User: What does the starting design look like, and how does it sit on its target?

The target is a C-type lectin domain-containing protein from Panagrolaimus davidi: MTCDYARKLCSNLSSTLTSIHSAKENIFIAGISLSNEYNATAYTAIGLIGEKNTWKWLDGTAYNFTNMYYWDDQIGTPKDGFCAYMRTQAQDIYLSTWFKHEVNFRGFKQAVCKMNANL

The binder is a nanobody: QVQLVESGGGLVQAGGSLRLSCAASGFISNILVIRWYRQAPGKEREWVAAIFVEIGLTYYADSVKGRFTISRDNAKNTVYLQMNSLKPEDTAVYYCNVLKNLPRGRREQYWGQGTQVTVSA

The two are predicted to dock like this:
């Protein structure tokens, strides 16, 4: 699926792709999204988009926490037309780490829609 | 620079129990998660259980849910895998794995040498 497809999935469930505001919340989201599928990419869509050289949460909450890969380097910096995903394979060395991809990228298997606060 | 030593493996009859230990030494700061994996002969290594160190949350592969329990002794830097109701399909070498956080989202992992678990019918 693409970022736009994942966004539609959550909207059809009367929800929004999740935001993440702490290391504790990040670990919780990673945990509920864990996959033991060795031969599949279990990347998980989250509600982070690049807009005007900033990262923004789709639910409008403040961007006050990041777990982006190389977040202070060109690799992890925000750019228009990009979104972010979390790696959620249990065996992955980058488990719970966020990566950016173009919004038209087709290869993500799942999405986390916004849950009740403090899950 | 993290060294992991597994112990507690052995031969047990189906329905029995074993407790595996993983002792960590060296530079053990900034650990995100400690994991157990297993590998049966001729098969790929598979994840079994995880404990997220700072918050104590635990997760299990479906094949071991309700039978295995991962726990940690903070005072000794030791992680345990309590294995109950063992089945012949649990026969494998069990590996401990530590995943460390590094700056800017980087990661580093360490493996132990493994301990053999054999479950006879």
């Amino acid at each position: 699926m693409t970022c736009d497809y994942a966004r539609k999935l959550c909207s059809n469930l009367s929800s929004t792709l999740t935001s993440i505001h702490s290391a504790k919340e990040n670990i919780f989201i990673a945990g509920i999204s864990l996959s033991n599928e060795y031969n599949a990419t279990a990347y998980t869509a989250i509600g982070l988009i690049g807009e005007k050289n900033t990262w923004k949460w789709l639910d409008g909450t403040a961007y006050n926490f990041t777990n982006m890969y190389y977040w202070d380097d060109q690799i992890g910096t925000p750019k228009d037309g990009f979104c972010a995903y979390m790696r959620t394979q249990a065996q992955d060395i980058y488990l719970s780490t966020w990566f950016k991809h173009e919004v038209n990228f087709r290869g993500f298997k799942q999405a986390v829609c916004k849950m009740n606060a403090n899950l | 620079q993290v060294q992991l030593v597994e112990s507690g493996g052995g031969l047990v009859q189906a329905g029995g129990s074993l407790r595996l230990s993983c002792a960590a030494s060296g530079f053990i700061s900034n650990i995100l998660v400690i994991r157990w994996y297993r590998q049966a002969p001729g098969k790929e290594r598979e994840w079994v259980a995880a404990i997220f160190v700072e918050i104590g949350l635990t997760y299990y592969a479906d094949s071991v849910k309700g039978r295995f329990t991962i726990s940690r002794d903070n005072a000794k830097n030791t992680v345990y895998l309590q294995m109950n109701s063992l089945k012949p399909e649990d026969t494998a070498v069990y590996y401990c794995n530590v995943l460390k956080n590094l700056p800017r989202g980087r990661r580093e992992q360490y493996w132990g040498q493994g301990t053999q678990v054999t479950v006879s019918a």

Model: Numbering runs sequentially along each chain, not by an antibody scheme. The nanobody's CDR2, helped by L32 of CDR1, lies against a target helix bearing K24, I27, F28 and G31. Framework residues Y37 and W47, with R35 of CDR1, meet target loops around L34 and A90. CDR3 reaches target W71, D72 and the stretch from I93 to T97. All structures and outcomes here are a model's predictions, plausible but never checked by measurement.

User: What does R107Y, in CDR3, do?

Model: Computed binding goes down sharply. The arginine rests against target I93 and Y94 and hydrogen-bonds to S96, T97 and the L95 backbone. With tyrosine, the model finds no reliable placement for the nanobody. A rigid ring probably cannot reproduce arginine's reach and hydrogen bonding.

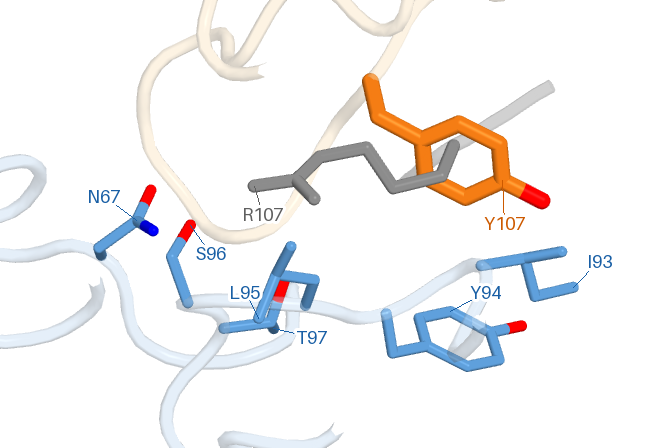
R107Y near target I93 to T97, with the old side chain gray, the new one orange and target residues blue. Dashes in these pictures mark polar contacts in a single prediction; the description keeps to bonds found in a majority of the models.

User: And R104Y, in the same loop?

Model: This variant is expected to be a weaker binder. Tyrosine keeps the contact with target W71 but loses arginine's salt bridge to target D72. Either the missing charge or the stiff ring could be responsible.

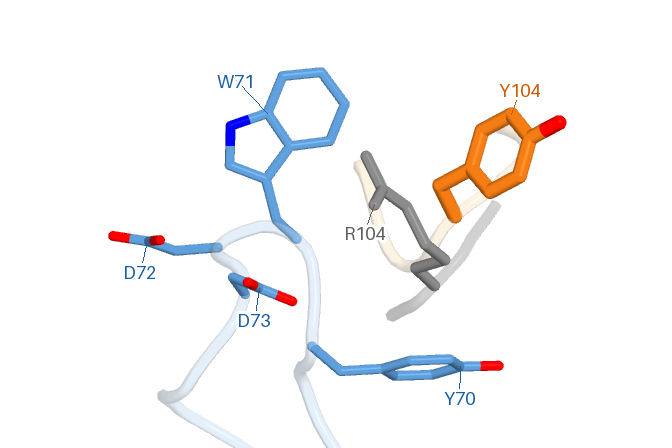
R104Y beside target W71 and D72.

User: How does F52Y, in CDR2, fare?

Model: The modelled interface deteriorates badly. Phenylalanine touches I27 on the target helix, whereas the tyrosine variant has no dependable docking arrangement. The added hydroxyl may be hard to accommodate in nonpolar surroundings.

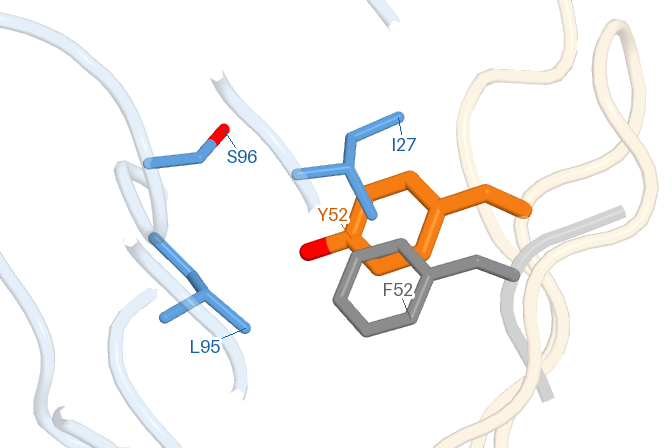
F52Y with target I27, L95 and S96.

User: What about V33A, in CDR1?

Model: Computed binding holds steady. Neither side chain makes lasting contact with the target, so trimming the valine seems to cost nothing.

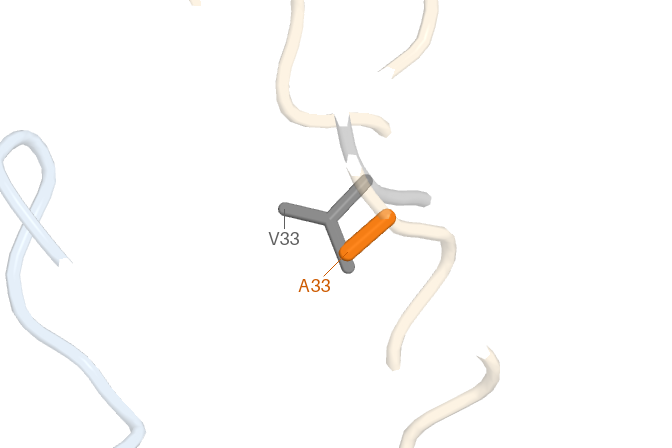
V33A, with no target residue close enough to draw.

User: What happens with Y59S, in CDR2?

Model: The modelled interface improves. Tyrosine leans on target G31 and L34, while serine hydrogen-bonds to the G31 backbone. The nanobody's F52 also gains contact with target G31, L34 and L95. Glycine leaves the helix backbone exposed, and a small polar partner probably lets CDR2 settle closer. This variant becomes the parent sequence.

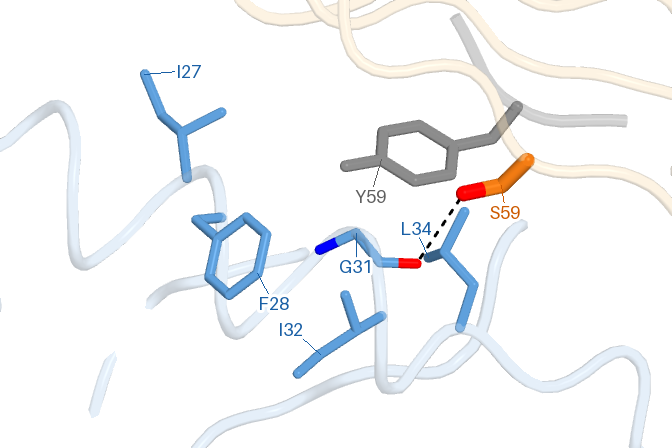
Y59S next to target G31 and L34.

User: And L57R, nearby in CDR2?

Model: A much weaker binder is expected. Leucine covers target F28 and G31, and with arginine the complex cannot be placed with any certainty. That nonpolar helix face likely offers a charge no compensation for leaving water.

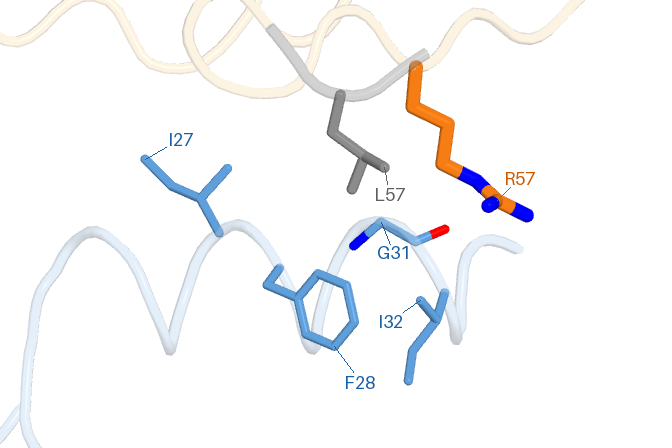
L57R by target F28 and G31.

User: What does Q109Y, in CDR3, do?

Model: Computed binding goes down. Glutamine only grazes target I93, and tyrosine makes fuller contact with it. However, the nanobody's R107 loses its contact with target Y94 and its hydrogen bond to T97, so the ring may disturb its neighbor.

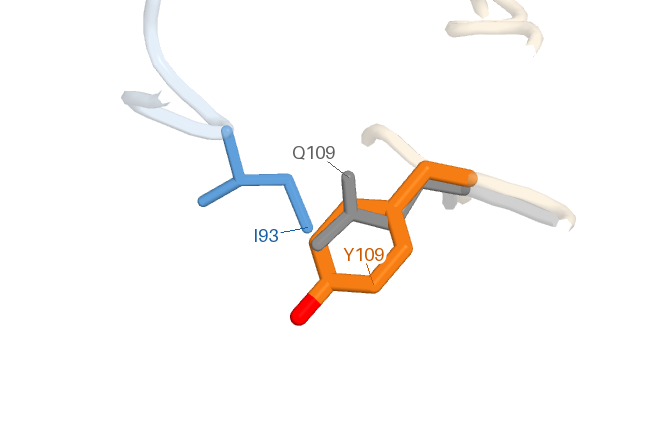
Q109Y alongside target I93.

User: How about V33M, in CDR1?

Model: The modelled interface deteriorates. In this parent, valine just brushes target L95, and methionine presses against it. Meanwhile, the nanobody's E54 and L57 come away from target I27 and F28 respectively, and S59 loses its bond to target G31. The longer side chain seems to push CDR2 off the helix.

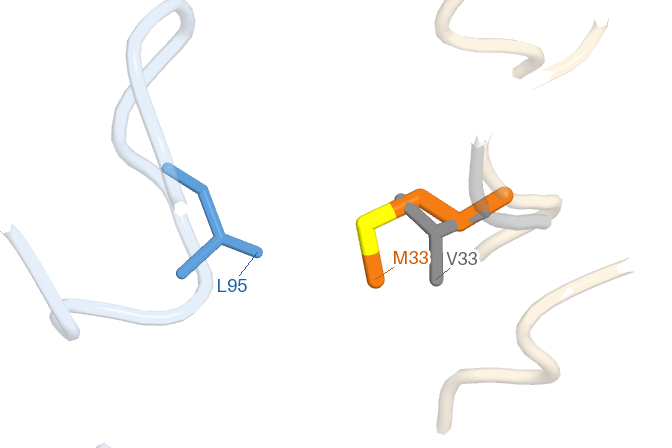
V33M beside target L95.

User: What about R35D, which reverses a charge in CDR1?

Model: Computed binding is essentially unchanged. Arginine hydrogen-bonds to the target's A90 backbone, while aspartate finds no stable partner. The nanobody's Y37 switches from the backbone of target A90 to that of Q91, Q109 also bonds there, and L99 meets target L95. R107 lets go of target Y94 and T97. These gains and losses appear to cancel, and the parent sequence stays.

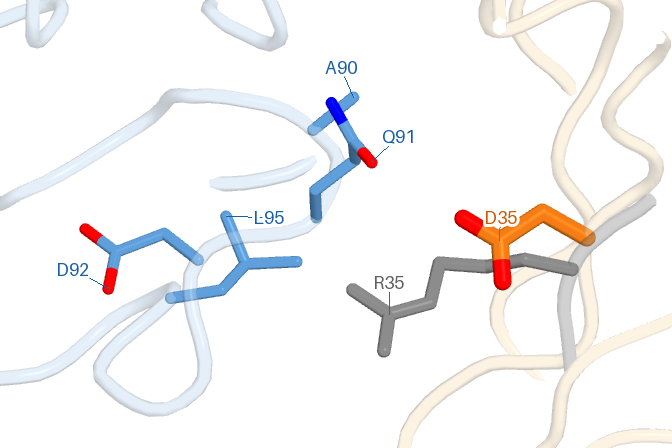
R35D near target A90, Q91 and D92.

User: And G105L, in CDR3?

Model: The modelled interface neither improves nor deteriorates. Glycine scarcely reaches target Y94, whereas leucine rests on target Y70. The nanobody's R104 gains contact with target W71, but R107 loses its bond to target T97, which may offset the benefit.

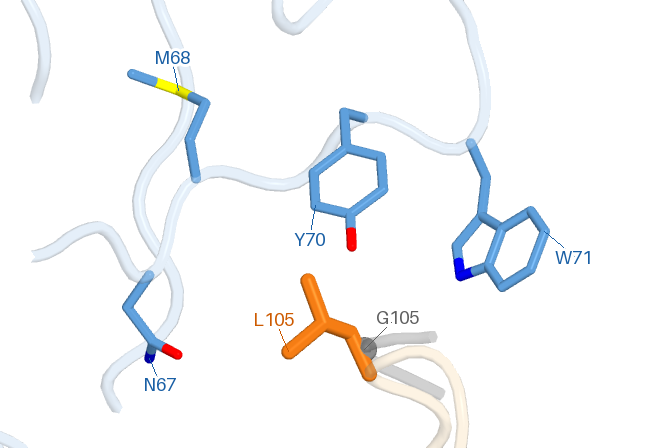
G105L with target M68, Y70 and W71.

User: What does G105N do?

Model: It is expected to bind about as well as the parent sequence. Asparagine adds a hydrogen bond to the target's M68 backbone, perhaps gaining no more than it gives up by leaving water.

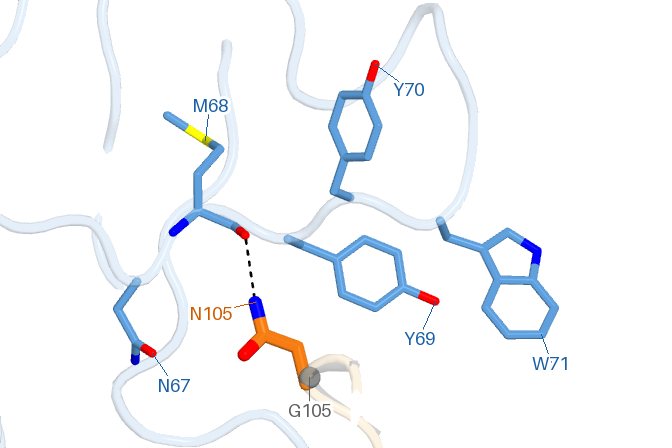
G105N along target N67 to W71.

User: And G105Q?

Model: Computed binding goes up. Unlike glycine, glutamine hydrogen-bonds to the backbone of target M68 and Y70 and nestles against Y69, Y70 and W71. The nanobody's W47 and R104 gain contact with target S35 and W71 respectively, though R107 leaves target Y94. Longer than asparagine and more polar than leucine, glutamine apparently combines backbone bonding with a close fit to the aromatic residues. The parent sequence now carries Y59S/G105Q.

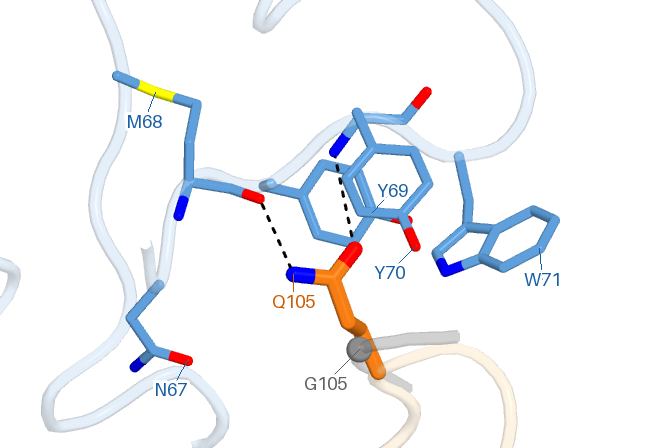
G105Q with target M68, Y69, Y70 and W71.

User: How does R104L, in CDR3, fare?

Model: Computed binding stays level. In this parent, R104 touches target W71 and forms a backbone hydrogen bond with it, but shows no salt bridge to target D72. Leucine keeps no lasting contact, which suggests the arginine contributes little here.

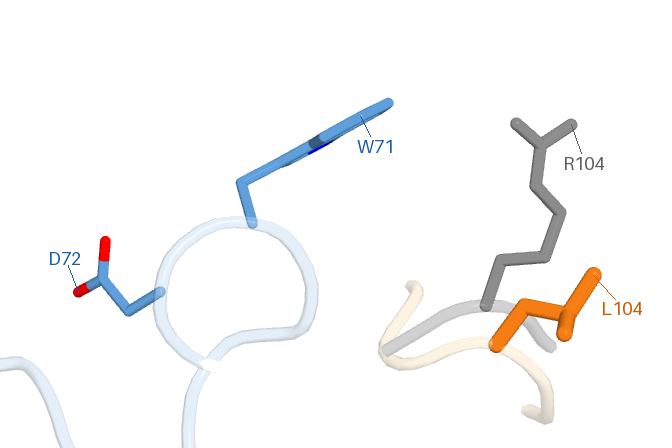
R104L near target W71 and D72.

User: What about L99V, also in CDR3?

Model: This one is expected to bind more weakly. Leucine sits against target I93 and L95, while the shorter valine hardly reaches I93. The nanobody's R35, R107 and Q109 pick up contacts with target D92, Y94 and I93 respectively, and W47 loses target S35. The gains apparently cannot replace leucine's hydrophobic fit.

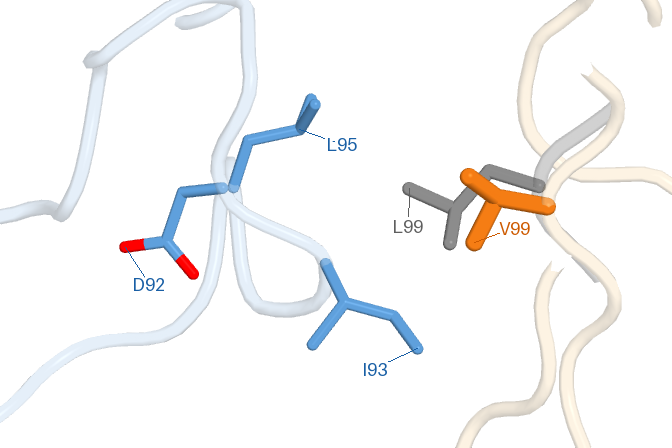
L99V beside target I93 and L95.

User: What happens with F52W, in CDR2?

Model: The modelled interface is about as good as before. Tryptophan keeps phenylalanine's contacts with target I27, G31, L34 and L95 and adds A30, while a backbone bond between nanobody R45 and target Y38 disappears. There seems to be room for a larger, mostly nonpolar ring, but no net reward.

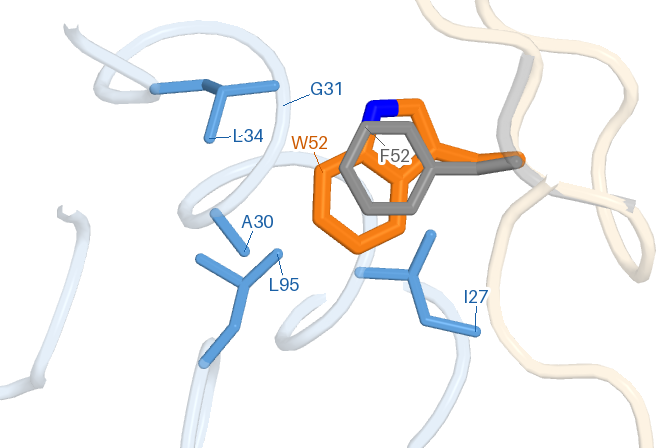
F52W among target I27, A30, G31, L34 and L95.

User: And R104Q, in CDR3?

Model: Computed binding shows no real change. Like leucine, glutamine gives up the contacts with target W71. Charge thus looks dispensable here, so the earlier tyrosine result may reflect its ring or its different parent.

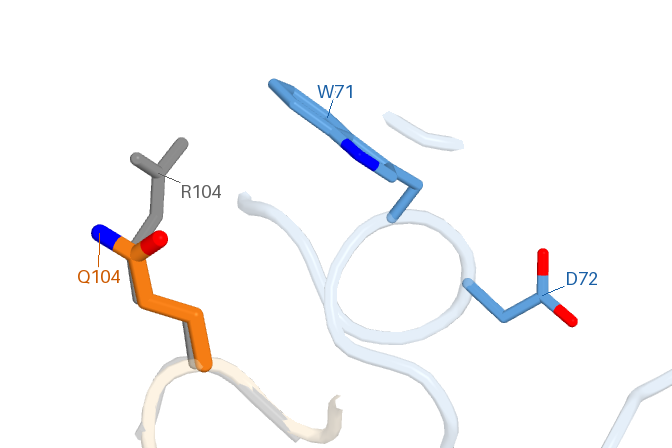
R104Q by target W71 and D72.

User: What does F52K, in CDR2, do?

Model: Computed binding goes down steeply. Phenylalanine fills the patch formed by target I27, G31, L34 and L95, and with lysine no trustworthy complex emerges. A charged amine, like tyrosine's hydroxyl, is probably ill suited to this greasy spot.

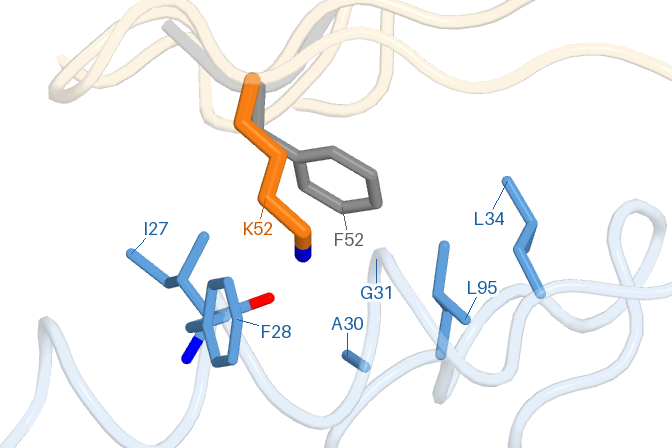
F52K overlaid on the parent's pose, with target I27, G31, L34 and L95.

User: How about V33Y, in CDR1?

Model: The modelled interface deteriorates severely. Where valine only skims target L95, tyrosine lies against it and hydrogen-bonds to its backbone and to target S96. Nanobody R107 regains target Y94, but W47, F52 and E54 lose target S35, L95 and I27 respectively. As with methionine, extra bulk seems to displace its neighbors.

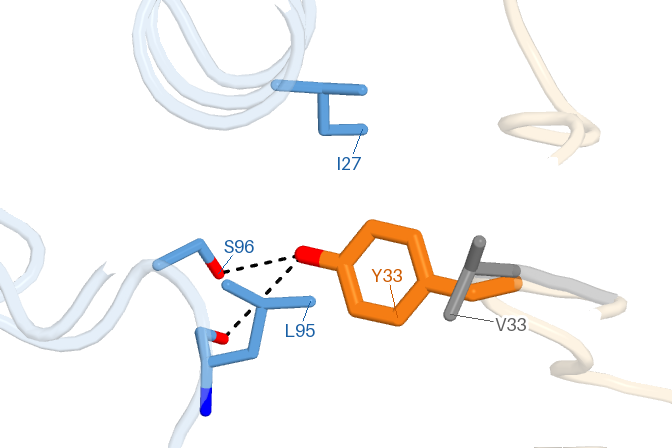
V33Y with target I27, L95 and S96.

User: And Q105K, in CDR3?

Model: A weaker binder is expected. Lysine touches target N67, abandoning glutamine's backbone bonds and aromatic contacts along target M68 to W71. New contacts from nanobody S59 and R107 to target L34 and Y94 do not make up for it. This loop likely prefers an amide, which can both donate and accept hydrogen bonds.

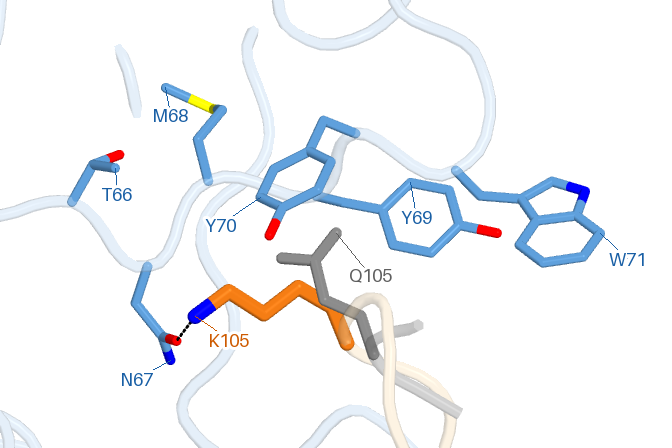
Q105K along target N67 to W71.

User: Which design is best overall, and what does this target want from a binder?

Model: The best is Y59S/G105Q, expected to be a much stronger binder than the starting design, with a confidently modelled interface.

Its sequence is: QVQLVESGGGLVQAGGSLRLSCAASGFISNILVIRWYRQAPGKEREWVAAIFVEIGLTSYADSVKGRFTISRDNAKNTVYLQMNSLKPEDTAVYYCNVLKNLPRQRREQYWGQGTQVTVSA

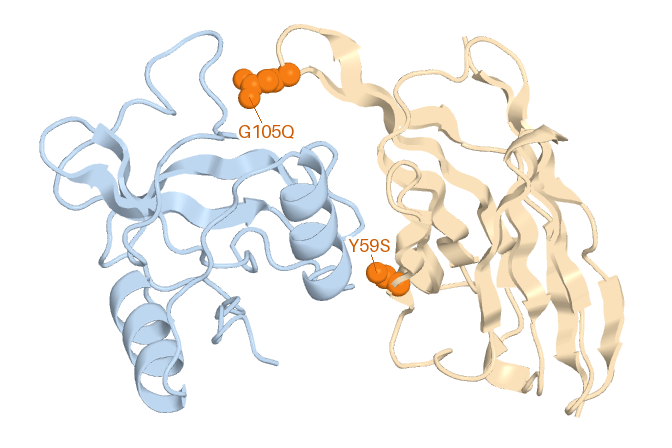
The whole final complex, with the target pale blue, the nanobody pale orange and the mutated side chains S59 and Q105 as orange spheres.

The predictions favor nonpolar cover for the target helix, with phenylalanine or tryptophan at nanobody position 52 and leucine at 57, beside a small serine at 59 that bonds to the target's G31 backbone. In CDR3 they favor leucine at 99 against target I93 and L95, glutamine at 105 along target M68 to W71, and arginine at 107 bonding to target I93, L95 and S96. Nanobody Y37, W47 and I55 also contact the target, but no variant probes them.

Nanobody position 35 tolerates aspartate, and 104 tolerates leucine or glutamine. The predictions argue against a hydroxyl at 52, positive charge at 52, 57 or 105, shortening 99 to valine, and tyrosine at 104, 107 or 109. They also favor keeping 33 small, since the contacts a larger residue gains there come with losses elsewhere.